Interviewer: What is the target?

Designer: A four-helix bundle protein from an unclassified Prevotella, possibly one domain of a longer chain.

Interviewer: The target sequence is MQERRENVIVKKSEKFADRIIKMCKYLSKKKTGDKDMINQIYRSGTSVGANVAESQYAQSRADFLTKMTIALKEANETHYWLGRLNSCGILTEKEYESINIDSEEIIKLLTSITGTVKNG

The starting binder, a nanobody numbered sequentially along its chain, is QVQLVESGGGLVQAEGSLRLSCLVSGDLFSTRSVGWYRQAPGKQREFVARITLNGNTKYADSVRGRFTISKDNSKKTLYLQMGSLQPEDTAVYYCRLITSDGYWGQGTQVTVSS

Predicted structure:
Amino acid sequence: MQERRENVIVKKSEKFADRIIKMCKYLSKKKTGDKDMINQIYRSGTSVGANVAESQYAQSRADFLTKMTIALKEANETHYWLGRLNSCGILTEKEYESINIDSEEIIKLLTSITGTVKNG
Amino acid sequence: QVQLVESGGGLVQAEGSLRLSCLVSGDLFSTRSVGWYRQAPGKQREFVARITLNGNTKYADSVRGRFTISKDNSKKTLYLQMGSLQPEDTAVYYCRLITSDGYWGQGTQVTVSS
Repeated sequence: MQERRENVIVKKSEKFADRIIKMCKYLSKKKTGDKDMINQIYRSGTSVGANVAESQYAQSRADFLTKMTIALKEANETHYWLGRLNSCGILTEKEYESINIDSEEIIKLLTSITGTVKNG
Repeated sequence: QVQLVESGGGLVQAEGSLRLSCLVSGDLFSTRSVGWYRQAPGKQREFVARITLNGNTKYADSVRGRFTISKDNSKKTLYLQMGSLQPEDTAVYYCRLITSDGYWGQGTQVTVSS
């Protein structure tokens, strides 16, 4: 149901933002990552949760859909950057797998939520 | 629940080729990363290759250039094309649906003789 998925995505996107923040701090300490790339994923990864949080104050169904669609766009961007960090050797496969599991779950949930709102 | 069934393993001569398949039941196949891992006798299970929901691939250094991972979402099937096989590729190969719950197949034996 849409309401239950909304509760799940709020909690998961908050935890995901925290994980992105911690990951970016870790990468900065290693001095092996490109600072610009780290900043890009920091922005996109935390924007997922920010847009989900804003959707909770939506004044209309259209406004809610807009915020969730932006969150989905940011989640897809974050998924892309995580893959680039892994491809370039900045994240090991184990490090990448751990956070990418979360990013793919968020994409699945946001895809389902936006699809339901569009058709309803 | 999710079930993963590998096939295509067997005995092959060095420099030979094999194609592994993994049929994945359930609705998660097209929405998650899927991959191949292997475990040689006396060794820990190791990463071989994975493909993300959007089609991005990654390979272990030991197989890069020789193995190709691919998938067919309509058939819910993950593939591993293995070329230029060497005796050190001898292992049980496992497919995996990469989620927090961790779904694994039963494994298929690949044996490369010299």

Where does it sit?

Designer: On a helical face that includes the target's H79, Y96, I101 and several glutamates. All structures and binding changes here are predicted, not measured. Each variant is compared with the parent, the best design so far.

Interviewer: The binder's S100, in CDR3, grazes the target's I101. Is binding predicted to be better with S100F?

Designer: No, far worse. No reliable binding arrangement emerges, perhaps because the ring needs more room than this spot offers.

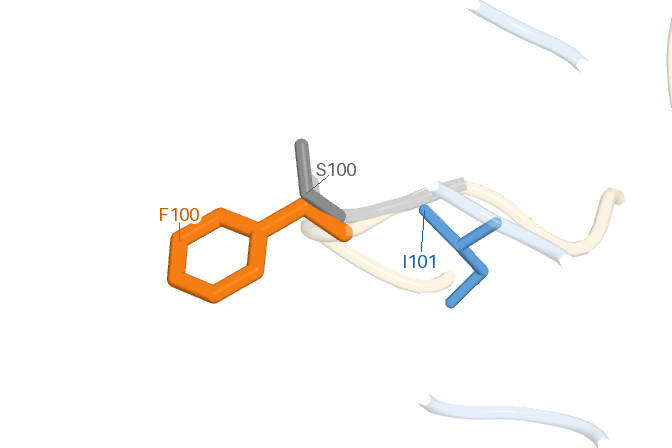
S100F laid onto the parent's pose near I101, with the old side chain gray, the new one orange and target residues blue. The close-ups each come from a single predicted structure, whose polar contacts are dashed; the description keeps to bonds found in a majority of the models.

Interviewer: K58, in CDR2, hydrogen-bonds to the backbone of the target's N86. Does K58P improve predicted recognition?

Designer: No, recognition worsens sharply, and the placement becomes uncertain. Proline cannot donate that bond and may also distort the binder's backbone.

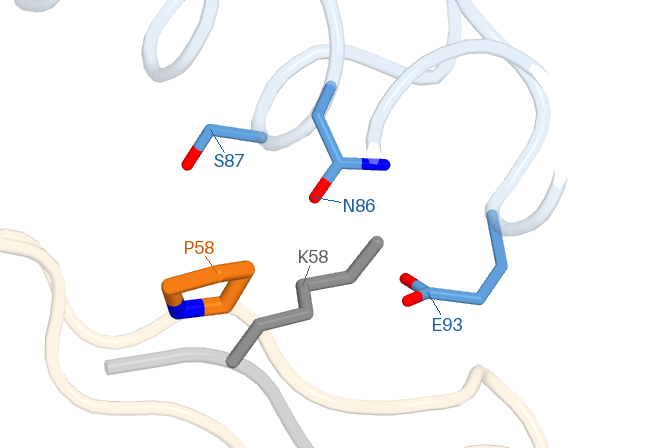
K58P with the target's N86, S87 and E93.

Interviewer: T52, also in CDR2, rests against the target's H79. Does T52V lose or gain affinity?

Designer: It gains predicted affinity and becomes the parent. Valine keeps H79 and reaches the target's Y96. The neighboring L53 adds contacts with the target's H79 and I107, plus a backbone hydrogen bond to E104, so the benefit may come from how the whole loop settles.

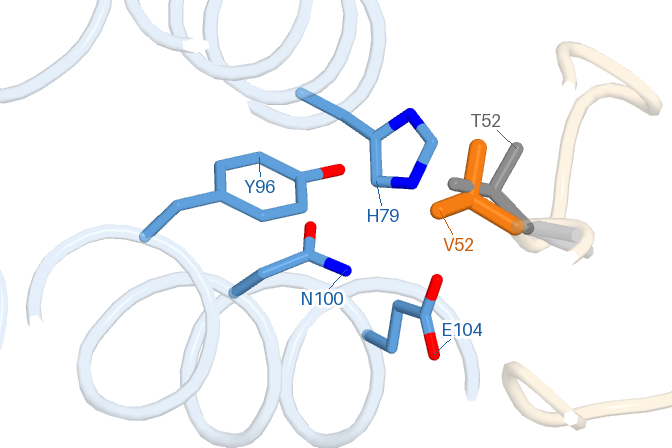
T52V with the target's H79, Y96, N100 and E104.

Interviewer: N54, in the same loop, leans on the target's H79. How does N54K affect affinity?

Designer: Predicted affinity decreases. Lysine keeps H79 and hydrogen-bonds to the target's N76, but the binder's L53 loses H79. The new bond may not repay that disturbance.

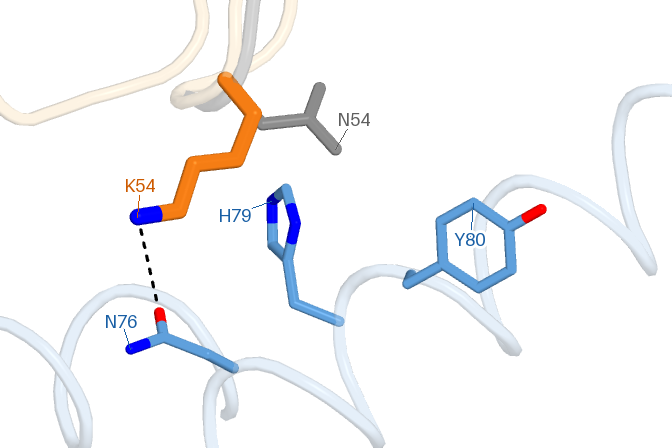
N54K with the target's N76, H79 and Y80.

Interviewer: L53 touches the target's H79, E104 and I107, with a backbone bond to E104. Is the binder worse after L53I?

Designer: No, it is predicted to bind better, and L53I is carried forward. The contacts are unchanged and don't explain the gain, though isoleucine's earlier branch might steady the loop.

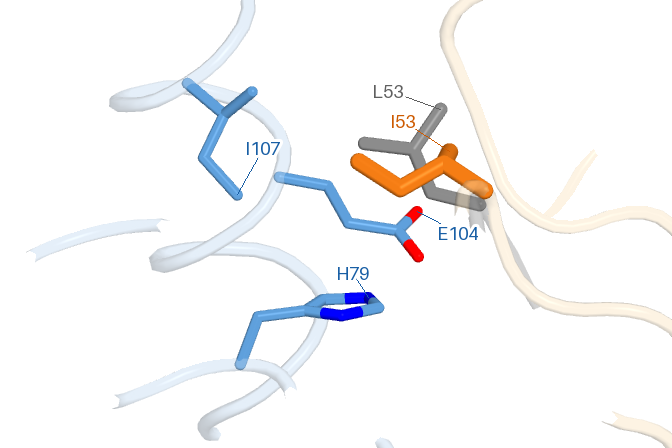
L53I with the target's H79, E104 and I107.

Interviewer: R50, in CDR2, hydrogen-bonds to the target's N86, forms a salt bridge with E93 and lies against Y96. Is binding better with R50N?

Designer: No, it is predicted to be much worse, with no dependable docking. Short, neutral asparagine presumably cannot span those three partners, and it offers the glutamate no charge.

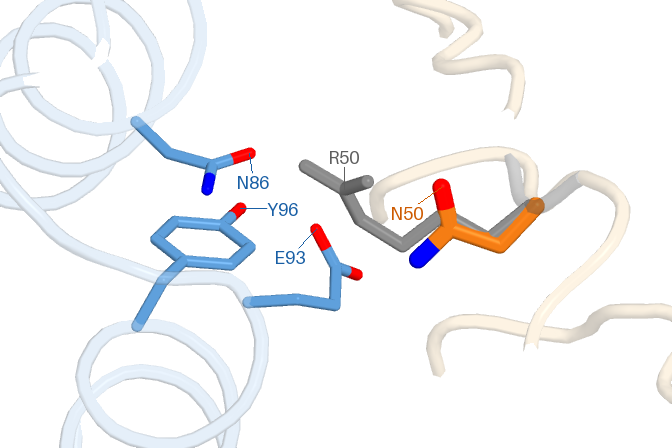
R50N laid onto the parent's pose, with the target's N86, E93 and Y96.

Interviewer: Back to N54, against the target's H79. Does N54I improve recognition?

Designer: No, predicted recognition worsens greatly. Isoleucine still touches H79, so the contacts leave the drop unexplained.

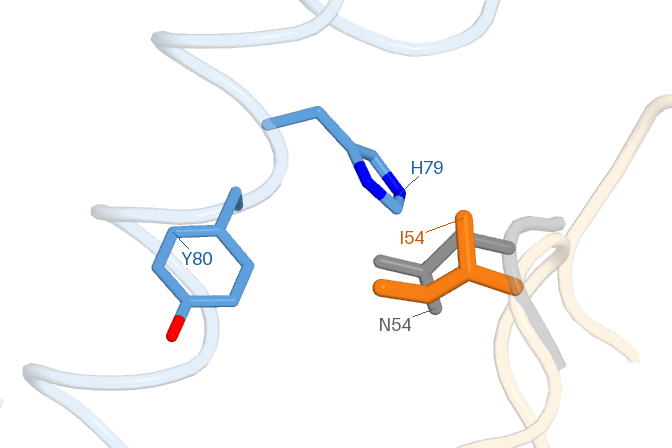
N54I with the target's H79 and Y80.

Interviewer: Does S100L, replacing the serine that skims the target's I101, lose or gain affinity?

Designer: It loses a great deal of predicted affinity, and its position on the target is unresolved. As with phenylalanine, hydrophobic bulk may crowd the site or reshape CDR3.

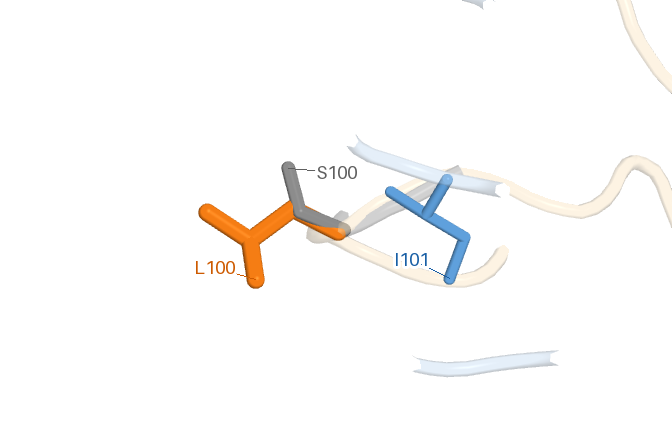
S100L laid onto the parent's pose, with the target's I101.

Interviewer: What is the effect of R50Y, at the arginine linking the target's N86, E93 and Y96?

Designer: Predicted affinity decreases steeply, with no convincing complex. Tyrosine is large and can hydrogen-bond, yet fares like asparagine, which suggests that arginine's charge and flexible reach matter.

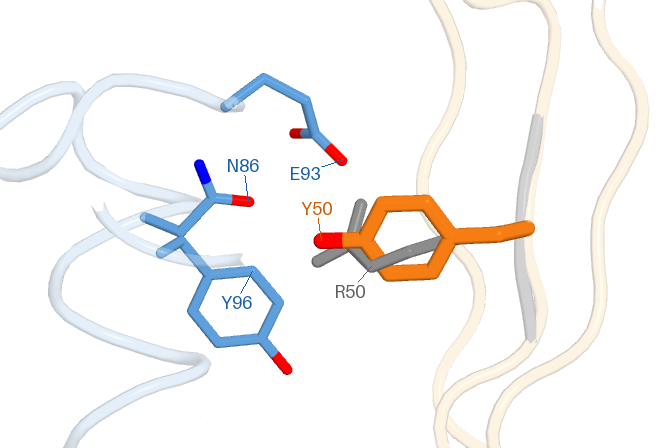
R50Y laid onto the parent's pose, with the target's N86, E93 and Y96.

Interviewer: R96, in CDR3, forms a salt bridge with the target's E97. Is the binder worse after R96Y?

Designer: Yes, it is predicted to bind far worse and finds no trustworthy placement. Removing the glutamate's positive partner is a likely cause.

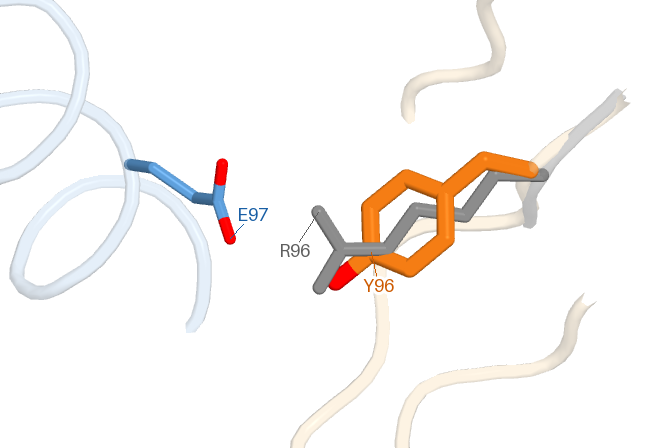
R96Y laid onto the parent's pose, with the target's E97.

Interviewer: S33, in CDR1, hydrogen-bonds to the target's N100 and E104, the latter through its backbone too. Is binding better with S33H?

Designer: No, the prediction is much worse, and the docking is in doubt. A ring probably cannot fit where the small hydroxyl makes its bonds.

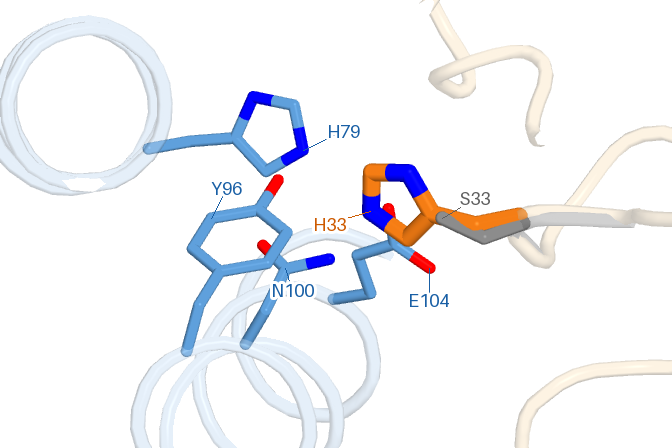
S33H laid onto the parent's pose, with the target's H79, Y96, N100 and E104.

Interviewer: Does N54H improve recognition, where asparagine meets the target's H79?

Designer: No, predicted recognition is essentially unaffected, so the parent stays. Histidine keeps H79 and bonds to the target's N76, while the binder's V52 loses Y96. Gain and loss may cancel.

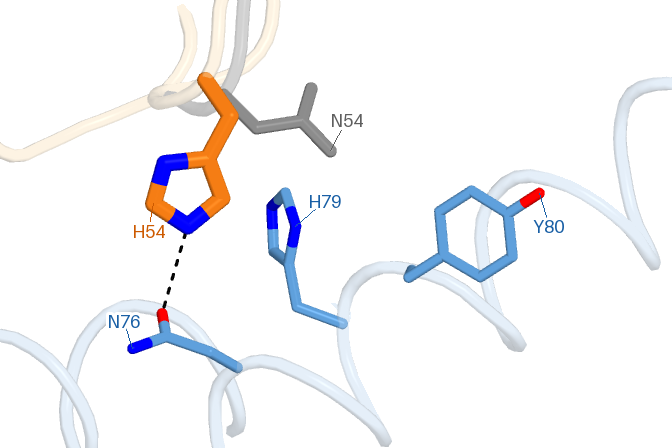
N54H with the target's N76, H79 and Y80.

Interviewer: V52 sits against the target's H79 and Y96. Does V52D lose or gain affinity?

Designer: It gains predicted affinity and is the new parent. Aspartate keeps only H79, while the binder's R32 gains a salt bridge with the target's E105. The binder also loses S33's bond to N100, I53's backbone bond to E104 and N54's packing against H79. The contacts don't readily explain the gain, but since both valine and aspartate help, loop positioning may matter more than hydrophobicity.

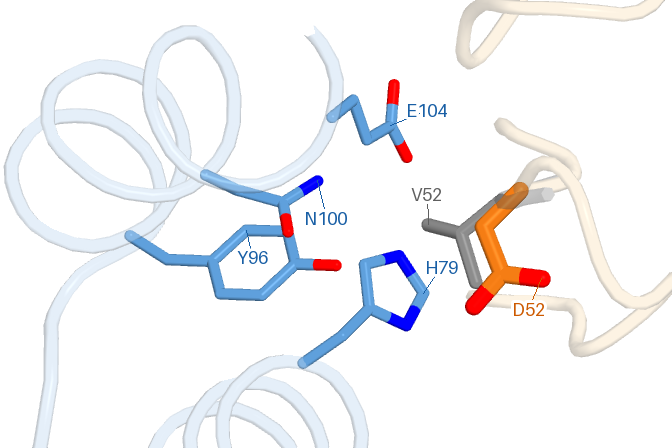
V52D with the target's H79, Y96, N100 and E104.

Interviewer: I53 nestles among the target's H79, E104 and I107. What does I53P do to affinity?

Designer: Predicted affinity decreases. Proline retains only E104. The binder's R32 switches its salt bridge from the target's E105 to E104 and bonds to the backbone of I101, which apparently cannot make up for the lost packing.

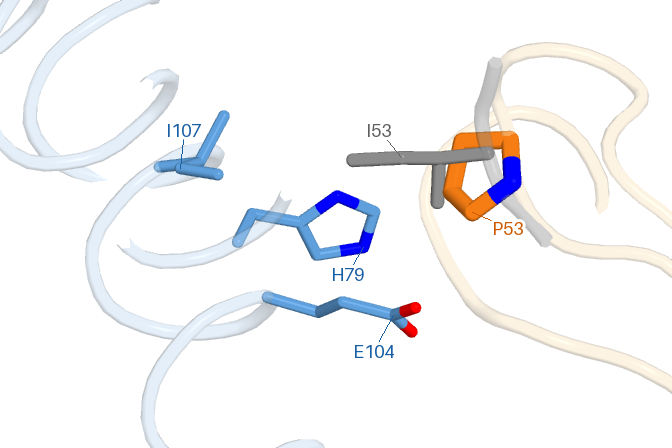
I53P with the target's H79, E104 and I107.

Interviewer: S33 now bonds just to the target's E104, through side chain and backbone. Is the binder worse after S33K?

Designer: Yes, far worse in the prediction, with no settled arrangement. Lysine's charge should suit a glutamate, so, as with histidine, size is the likelier problem.

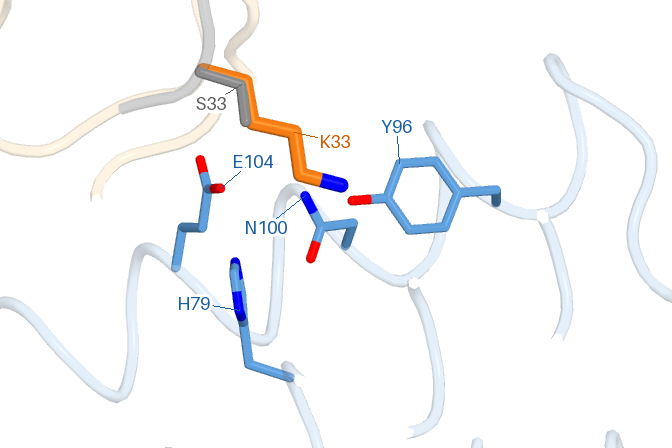
S33K laid onto the parent's pose, with the target's H79, Y96, N100 and E104.

Interviewer: T99, in CDR3, brushes the target's I101. Is binding better with T99R?

Designer: No, it is predicted to be much worse. Arginine makes the same faint contact, and the binder's L28 loses the target's K108. That hardly accounts for so large a drop.

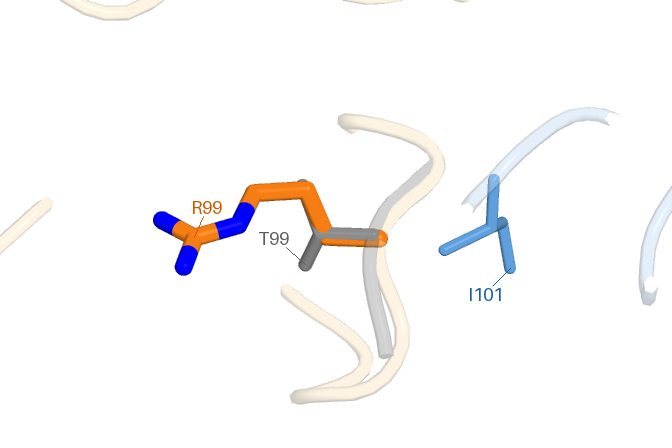
T99R with the target's I101.

Interviewer: R32, in CDR1, lies along the target's E105 and forms a salt bridge with it. Does R32H improve recognition?

Designer: No, predicted recognition is about the same, and arginine stays. Histidine hydrogen-bonds to E105, although the binder's L28 loses the target's K108. A polar partner seems sufficient here.

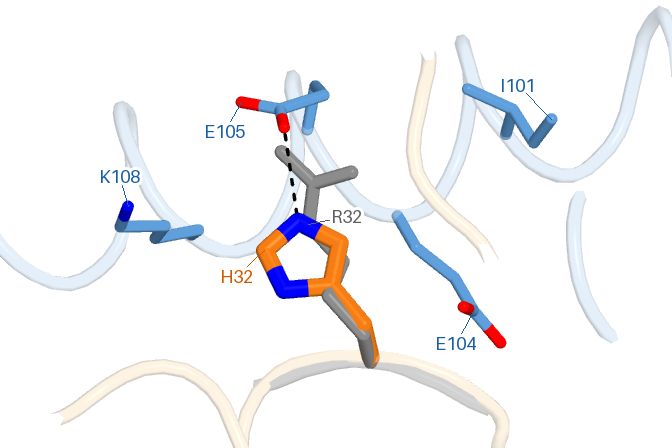
R32H with the target's I101, E104, E105 and K108.

Interviewer: In this parent, N54 only just reaches the target's H79. Does N54V lose or gain affinity?

Designer: Neither, by the prediction, so it isn't kept. Valine is equally marginal, and the binder's R32 loses its salt bridge with the target's E105. The contrast with isoleucine could reflect size or the different parent.

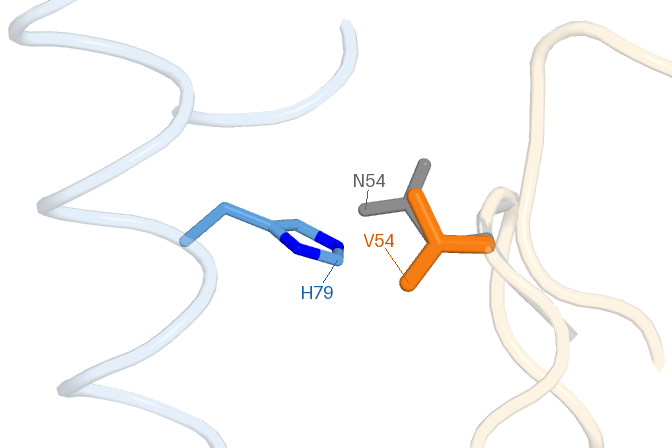
N54V with the target's H79.

Interviewer: Which design is best overall?

Designer: The one with T52D+L53I, reached by way of valine at 52. It is predicted to bind far better than the start, with a well-defined interface.

Its sequence is QVQLVESGGGLVQAEGSLRLSCLVSGDLFSTRSVGWYRQAPGKQREFVARIDINGNTKYADSVRGRFTISKDNSKKTLYLQMGSLQPEDTAVYYCRLITSDGYWGQGTQVTVSS

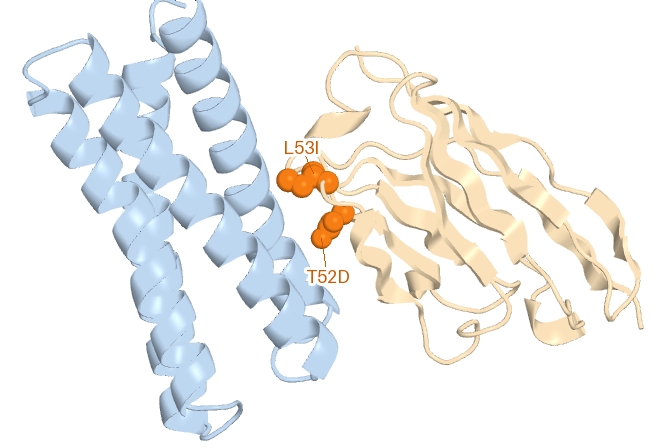
The whole final complex, with the target pale blue, the binder pale orange and side chains that differ from the start as orange spheres.

Interviewer: What does this target want from a binder?

Designer: The predictions favor long, positive side chains facing its glutamates: the binder's R50 and K58 at the target's E93 and N86, and R96 at E97. They favor a small hydrogen-bonding residue at binder position 33 for the target's E104, aspartate at 52 beside H79, and isoleucine at 53 against H79, E104 and I107. Either arginine or histidine at 32 serves the target's E105. The binder's F47, I98, L28 and T31 add packing, though no variant tests them.

The predictions argue against removing the charge at binder position 50 or 96, putting proline at 53 or 58, or adding bulk at 33, 99 or 100. At 54 no replacement helps, even those that add a hydrogen bond.